User: The target is the DNA mismatch repair protein MutT from Veronia nyctiphanis.

Target sequence: MLLIKRIKGDRVYWVFPGGSVEEGETLEEALVREAREETDLVITEWSPVFSIFTDGRKAHFYLCPTSCRTVQLGDGPEKLRQSAHNRYELQWTKISEVCHLELFPLEGKYLAIQFLSS

Starting minibinder: RLDLDPILNLPDGPEIYGKPRSVDGDFALLIPIVETDTRKWSPERLARARAAAEELRRRMEEWLAQ

Co-folded model of the target and the binder:
């Protein structure tokens, strides 16, 4: 599973590659755009798997298989904001190892472990 | 495996759309897409959603501590 490791000052944590729906977008349009912006991948297949409420908003999680293993930050905001004190690294992570990571949002982490590890 | 049925029966709680499955050995993305339209939600709906999210967090933390 692909995650973003974030190094912000002295803090290291992980997030899922994703983001918010933009005005006039469907959820699936945002999904394809965010995959390109965050990972430079063009996804063509996806399955909705769960939704959660976090930080006052509803998040819809999509599972997207890929045959491409080569990933990099796309032309999204993260690439523009990088500095010595604010770094983003894409990491392929086994689902069995996710429980050891500070991965946010926590509800997404917990459901990902339970739903995708069996 | 944690039994999620008590959480899934909470109004405005988390939703599961498919069956659990392993992704180990495959390359896949799990991508959250965040809705911005919760501004149309009533205060009561927002309160129920927050309560359900906290209950999910509590149960999962207990499960992972075992």
């Amino acid at each position: 599973m692909l995650l973003i490791k974030r190094i912000k000052g002295d803090r290291v944590y992980w997030v899922f590659p994703g983001g918010s729906v933009e005005e006039g977008e469907t959820l699936e349009e945002a999904l394809v755009r965010e995959a390109r912006e965050e990972t430079d991948l063009v996804i063509t297949e996806w399955s909705p798997v769960f939704s959660i409420f976090t930080d006052g908003r509803k998040a819809h999680f999509y599972l997207c298989p890929t045959s491409c293993r080569t990933v990099q930050l796309g032309d999204g905001p993260e690439k523009l904001r990088q500095s010595a004190h604010n770094r983003y690294e894409l990491q392929w992570t086994k689902i069995s190892e996710v429980c050891h990571l500070e991965l946010f949002p926590l509800e997404g982490k917990y459901l990902a472990i339970q739903f995708l590890s069996s | 495996r944690l039994d999620l049925d008590p959480i899934l029966n909470l109004p405005d709680g988390p939703e599961i759309y498919g069956k659990p499955r392993s992704v180990d050995g495959d390359f896949a993305l799990l991508i959250p897409i965040v809705e911005t339209d919760t501004r149309k939600w009533s205060p009561e709906r927002l309160a129920r959603a927050r309560a359900a999210a906290e209950e999910l967090r509590r149960r999962m933390e207990e499960w992972l501590a075992q």

Advisor: All structures and binding outcomes here are computer predictions, not measurements.

User: Say whether G18M/L56W hurts or helps binding. The binder's G18 grazes the target's V49 and F115, and its helical L56 rests on the target's E107.

Advisor: It hurts, in the prediction, so the starting sequence remains the working design. M18 packs on the target's V49 and L63 and makes a backbone hydrogen bond with V49, while W56 adds the target's L111. These extra contacts don't explain the loss.

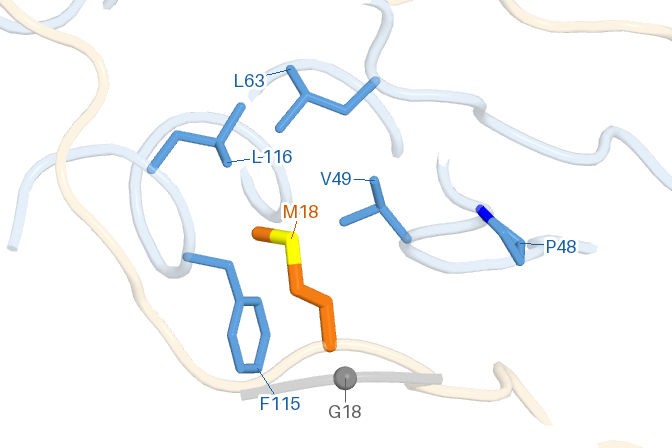
G18M near the target's V49, L63 and F115, with the old side chain gray, the new one orange and target residues blue. These views use one predicted model apiece and draw its polar contacts as dashes; the text counts only contacts that most of the models share.

User: I'm thinking about Y17F/I31Q. Y17, on the binder's first strand, lies along the target's P48 to S51 and hydrogen-bonds to S51. I31, on the second, touches the target's L31 and A35. Worth it?

Advisor: Probably, yes. A gain is predicted, and this becomes the working design. F17 gives up the target's S51 but keeps P48, V49 and F50. Q31 retains the old packing, adds the target's C64 and hydrogen-bonds to the backbone of its L31. That bond, which isoleucine's side chain cannot make, may contribute.

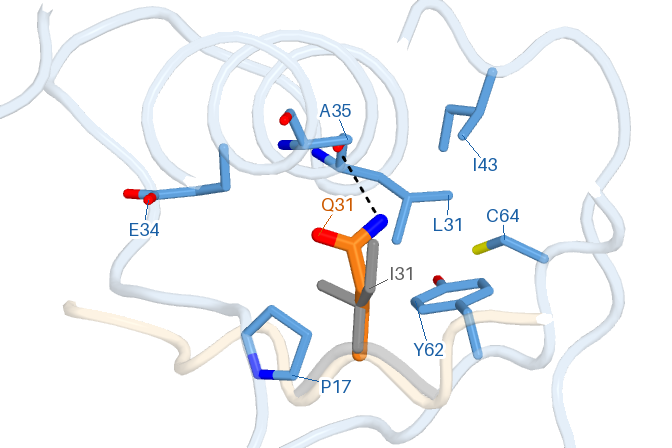
I31Q beside the target's L31, A35 and C64.

User: Rate F27Y/P32K/V34I as positive, negative or null for affinity. Binder F27 touches the target's T66, R69 and W92, P32 its F16, G18 and F61, and V34 its G19, S20, R57 and A59.

Advisor: Strongly negative, most likely, and not kept. The model finds no reliable placement for the binder. Putting a charged lysine against aromatic rings is one plausible cause.

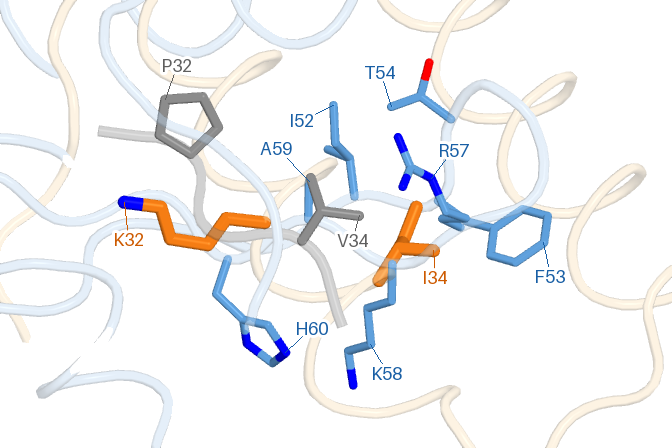
V34I and P32K overlaid on the earlier pose, near the target's R57, K58 and A59.

User: Does L29V/I33V/M60A hurt or help? On the binder's second strand, L29 touches the target's L2, P17 and L41, and I33 its L27, A30, L31, E34 and Y62. Helical M60 meets the target's L106, E107 and Y110.

Advisor: It is predicted to help, and is now the working design. The strand appears to slide by one residue: V29 meets the target's M1, F16 and F61, while V33 pairs backbones with its G19 and V21. A60 still touches the target's L106 and Y110. Valine favors strands and alanine helices, which may help, but the shift obscures their separate roles.

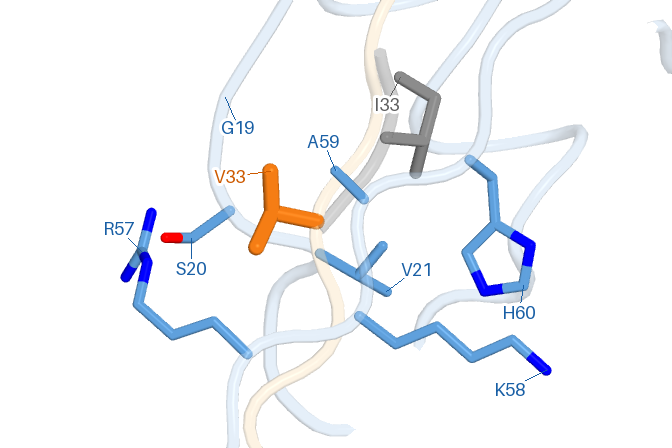
I33V near the target's G19, V21, R57 and A59.

User: Is V29L/Q31A worth it? Binder V29 sits on the target's M1, F16 and F61. Q31 now pairs backbones with the target's P17 and G19 and touches A59 and F61.

Advisor: Probably not; binding is predicted to fall, so it is dropped. The strand slides back, with L29 on the target's L2, P17 and A35. A31 makes only a backbone pairing with the target's Y62, perhaps leaving empty the space glutamine could fill.

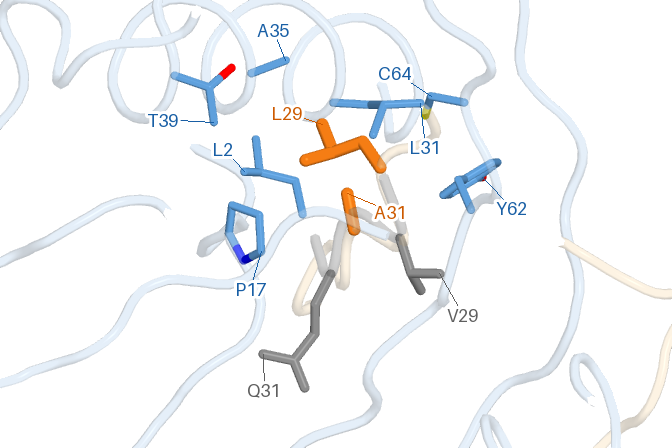
V29L and Q31A among the target's L2, P17, A35 and Y62.

User: How would you rate F17Y/A60M? Binder F17 covers the target's P48, V49 and F50, and A60 its L106 and Y110.

Advisor: Negative, most likely, so the working design stands. Y17 regains its hydrogen bond to the target's S51, and M60 trades the target's L106 for E107. Nearby, binder L56 loses the target's I52, Y110 and L111, suggesting that methionine may seat the helix less well.

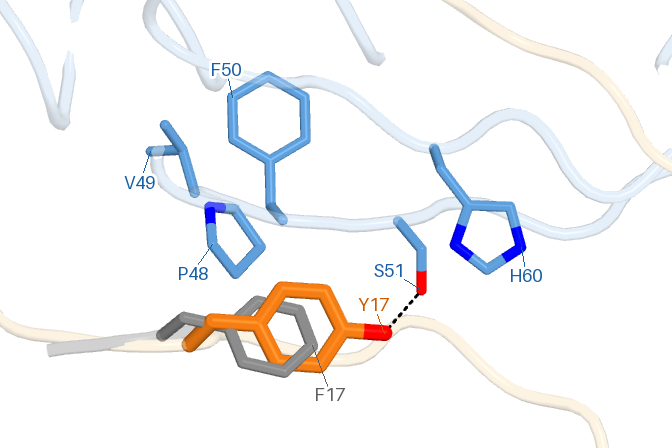
F17Y along the target's P48 to S51.

User: Say whether I16V/V34I/T36D hurts or helps. Binder I16 touches the target's L111 and F115, V34 its V21 and K58, and T36, in a loop, pairs backbones with its G56.

Advisor: It hurts badly in the model and is discarded. The pose shifts, V16 keeps only the target's F115, and I34 pairs with its G19 and V21. D36 forms a salt bridge with the target's R57 but loses G56. The contacts don't single out a cause.

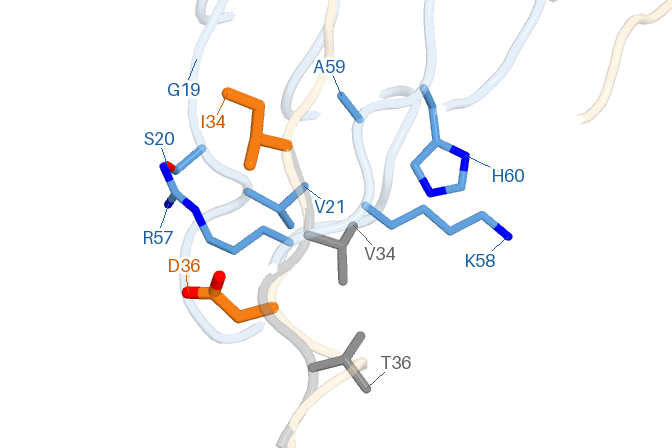
V34I and T36D near the target's G19, V21 and R57.

User: What about E15F/T36D? Binder E15 hydrogen-bonds to the target's S51 and forms a salt bridge with K58, while T36 lies against the target's G56. Worth making?

Advisor: Probably not; a steep fall in binding is predicted, and it is set aside. F15 keeps only backbone pairing with the target's S51, since a phenyl ring cannot replace a carboxylate's polar bonds. D36 touches the target's R57 and again loses G56. Either substitution could be costly.

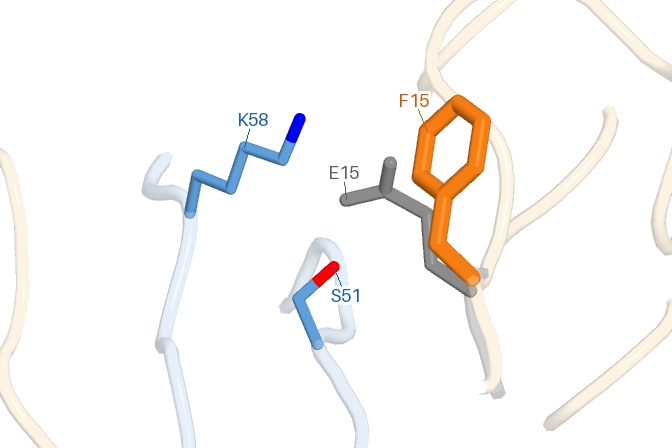
E15F beside the target's S51 and K58.

User: Rate P6E/I16V/V34I for affinity. P6, in the binder's first helix, has no lasting target contact. I16 touches the target's L111 and F115, and V34 its V21 and K58.

Advisor: Positive, most likely, making it the working design. The second strand returns to its original alignment, with I34 pairing with the target's G19 and V21 and packing on R57 and A59. V16 keeps the target's F115, and binder L4 gains its Y110, L111 and Q114. E6 makes no steady contact. Since I16V/V34I fares so badly alongside T36D, that aspartate looks harmful, though P6E could also help indirectly.

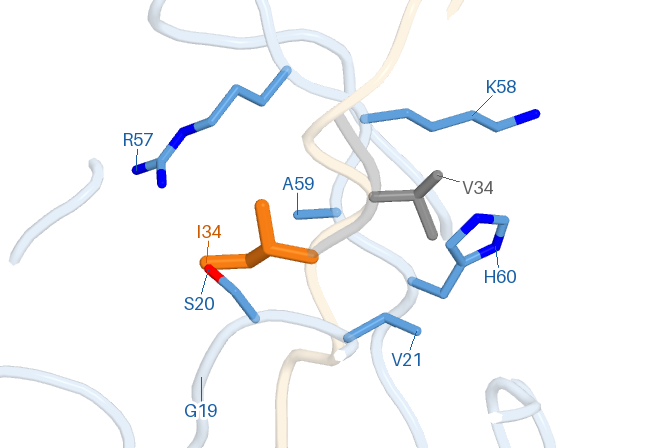
V34I near the target's G19, V21, R57 and A59.

User: Does L30S/I34T/T38N hurt or help? Binder L30 nestles among the target's M1, F16, V49, F50, F61 and L116. I34 lies on its G19, R57 and A59, and T38 skims its F53 and G56.

Advisor: It is predicted to hurt greatly and is not kept. The binder shifts, putting S30 by the target's P17 and L31 and T34 on its W92, while N38 has no lasting partner. A small, polar serine probably cannot anchor the strand in leucine's hydrophobic pocket.

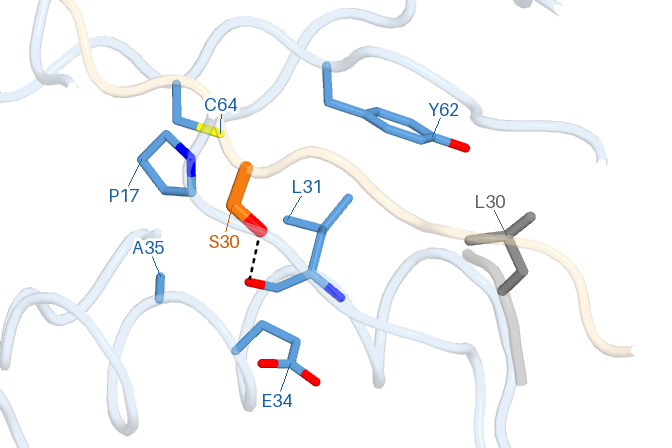
L30S near the target's P17 and L31, with the old binder overlaid on the new pose.

User: I'm considering E15V/F17L/Q31A. Binder E15 bonds to the target's S51 and K58, and F17 covers its P48, V49 and F50. Q31 touches the target's G18, L31 and A35 and hydrogen-bonds to that leucine's backbone. Worth it?

Advisor: Probably not; weaker binding is expected, and the working design stays. All the backbone pairing at these positions survives, but V15 loses the polar side-chain bonds, L17 misses the target's F50, and A31 loses glutamine's packing and hydrogen bond. Backbone pairing alone seems insufficient.

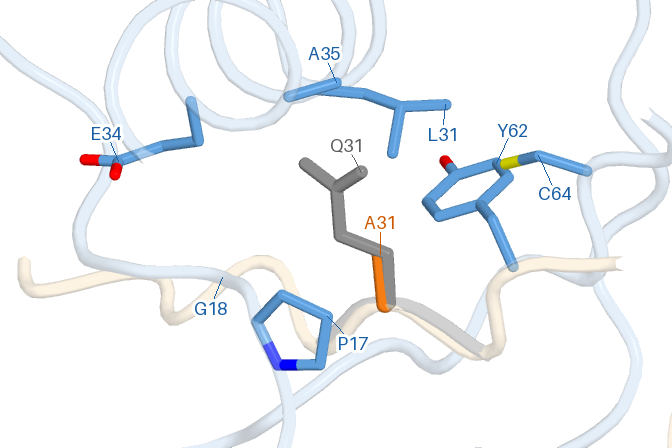
Q31A near the target's G18, L31, A35 and Y62.

User: Is S22F/L64I positive, negative or null? Binder S22, in a loop, pairs backbones with the target's S118, and helical L64 just brushes its L106 and K109.

Advisor: Null, most likely, so it isn't carried forward. F22 packs on the target's L63, I95 and L116, and I64 on its L106. However, binder P20 and R21 lose contacts with the target's F115, so gains and losses may cancel.

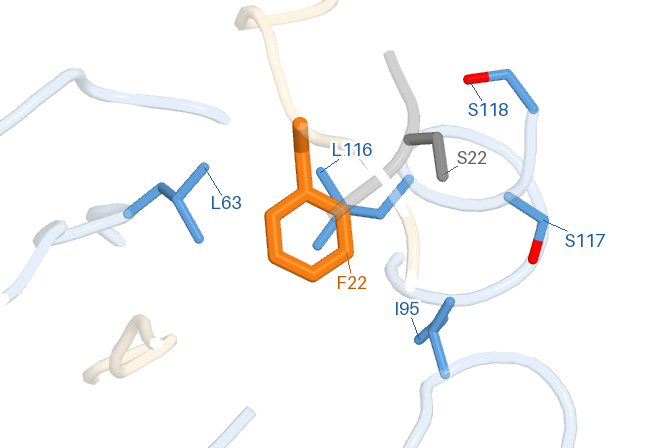
S22F near the target's L63, I95 and L116.

User: Say whether E15H/V16P/Q31I hurts or helps. Binder E15 holds the target's S51 and K58, V16 touches its F115, and Q31 reaches its G18, L31 and A35.

Advisor: It hurts severely in the prediction and is dropped. H15 keeps only backbone pairing with the target's S51. I31 packs on the target's L31, A35 and C64 without glutamine's hydrogen bond. P16 still touches the target's F115, but proline may strain the strand, adding to the cost of the lost polar bonds.

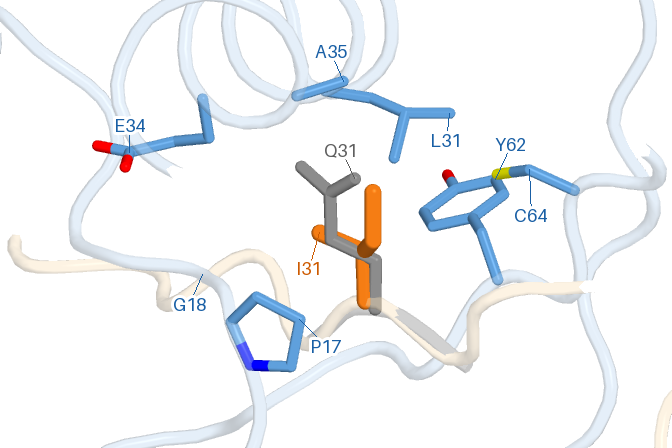
Q31I beside the target's L31, A35 and C64.

User: Would E15A/E35Y/A49K be worthwhile? Binder E15 bonds to the target's S51 and K58, E35 touches its L27 and hydrogen-bonds to H60, and helical A49 rests on its F53.

Advisor: Probably not; predicted binding falls sharply, with no dependable pose, and the working design holds. Removing glutamates and adding lysine may suit the area around the target's positive R57 and K58 poorly.

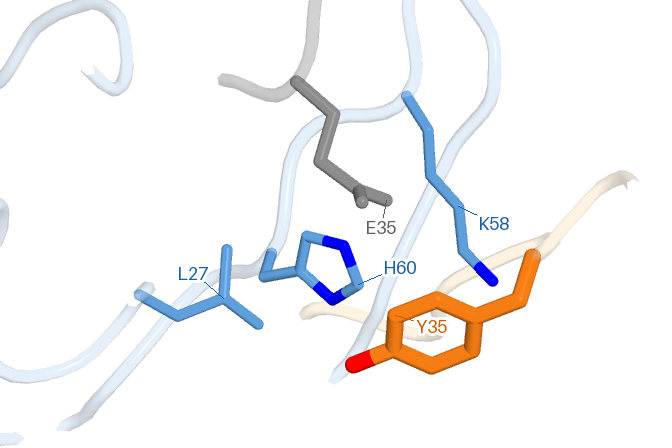
E35Y overlaid on the earlier pose, near the target's L27, K58 and H60.

User: Rate V16W/R21V/I34V. Binder V16 touches the target's F115, R21 pairs backbones with F115 and packs on L116, and I34 lies on the target's G19, R57 and A59.

Advisor: Negative, most likely, and not adopted. V34 keeps isoleucine's partners. W16 adds the target's F50, but V21 only grazes its L63 and L116, and binder L4 and L8 lose the target's F115. Tryptophan may crowd that site, or valine may loosen the loop.

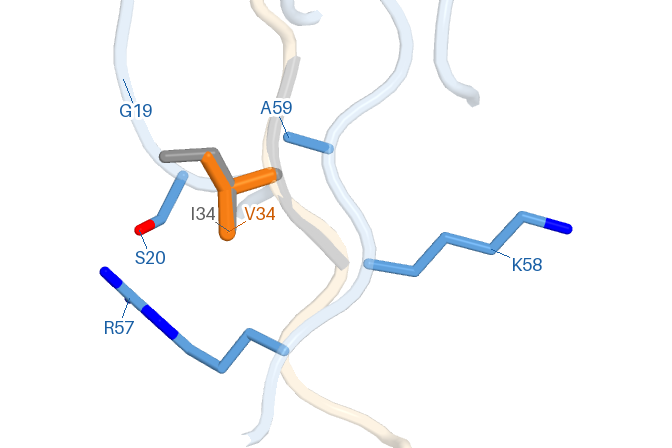
I34V near the target's G19, R57 and A59.

User: Does L30S/V33Y hurt or help? Binder L30 fills the pocket around the target's F16, F50 and F61, and V33 touches its L27, L31 and Y62.

Advisor: It hurts heavily in the model, which cannot settle on a pose, so it is discarded. Serine probably leaves the pocket unfilled, and tyrosine may be too large for valine's site.

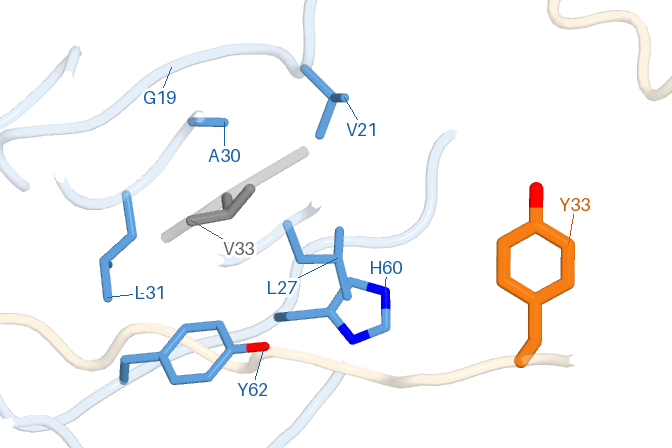
V33Y overlaid on the earlier pose, near the target's L27, L31 and Y62.

User: Is T36D/A53L/R57E worth it? Binder T36 skims the target's S20 and R57. In the second helix, A53 rests on the target's F53, and the binder's own R57 bonds to the target's T54 and E107.

Advisor: Probably not; a large loss is predicted, and it is not kept. D36 touches the target's R57, and L53 leaves the target's F53 for T54 and E107. E57 replaces a salt bridge with a like charge beside the target's E107, so repulsion probably contributes.

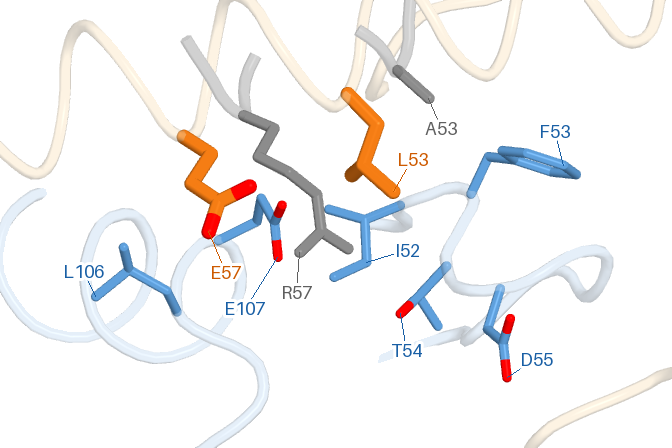
R57E and A53L near the target's F53, T54 and E107.

User: Which design comes out best, and what does this target want?

Advisor: The best carries Y17F/I31Q, L29V/I33V/M60A and P6E/I16V/V34I. It is predicted to bind far better than the start, with a confidently modelled interface.

Final sequence: RLDLDEILNLPDGPEVFGKPRSVDGDFAVLQPVIETDTRKWSPERLARARAAAEELRRRAEEWLAQ

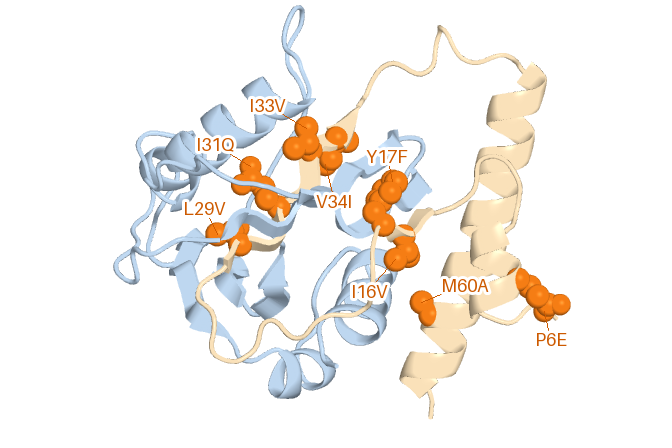
The final complex, with the target pale blue, the binder pale orange and changed side chains as orange spheres.

Substitutions always come in groups, so individual preferences are inferences. The predictions favor a binder strand whose backbone pairs with the target on both edges. It carries hydrophobic L30 in the pocket by the target's F16, F50 and F61, Q31 reaching the target's L31 backbone, P32 against its aromatic rings, and branched V29, V33 and I34.

On the binder's other strand, they favor aromatic F17 over the target's P48 to F50, and acidic E15 for its S51 and K58. On the binder's helix, they favor small A53 and A60 against the target's F53 and Y110, and positive R57 facing its E107.

They disfavor replacing binder E15, serine at 30, alanine at 31, aspartate at 36 and a negative charge at 57. Added bulk alone brings no predicted gain, even where it makes new contacts.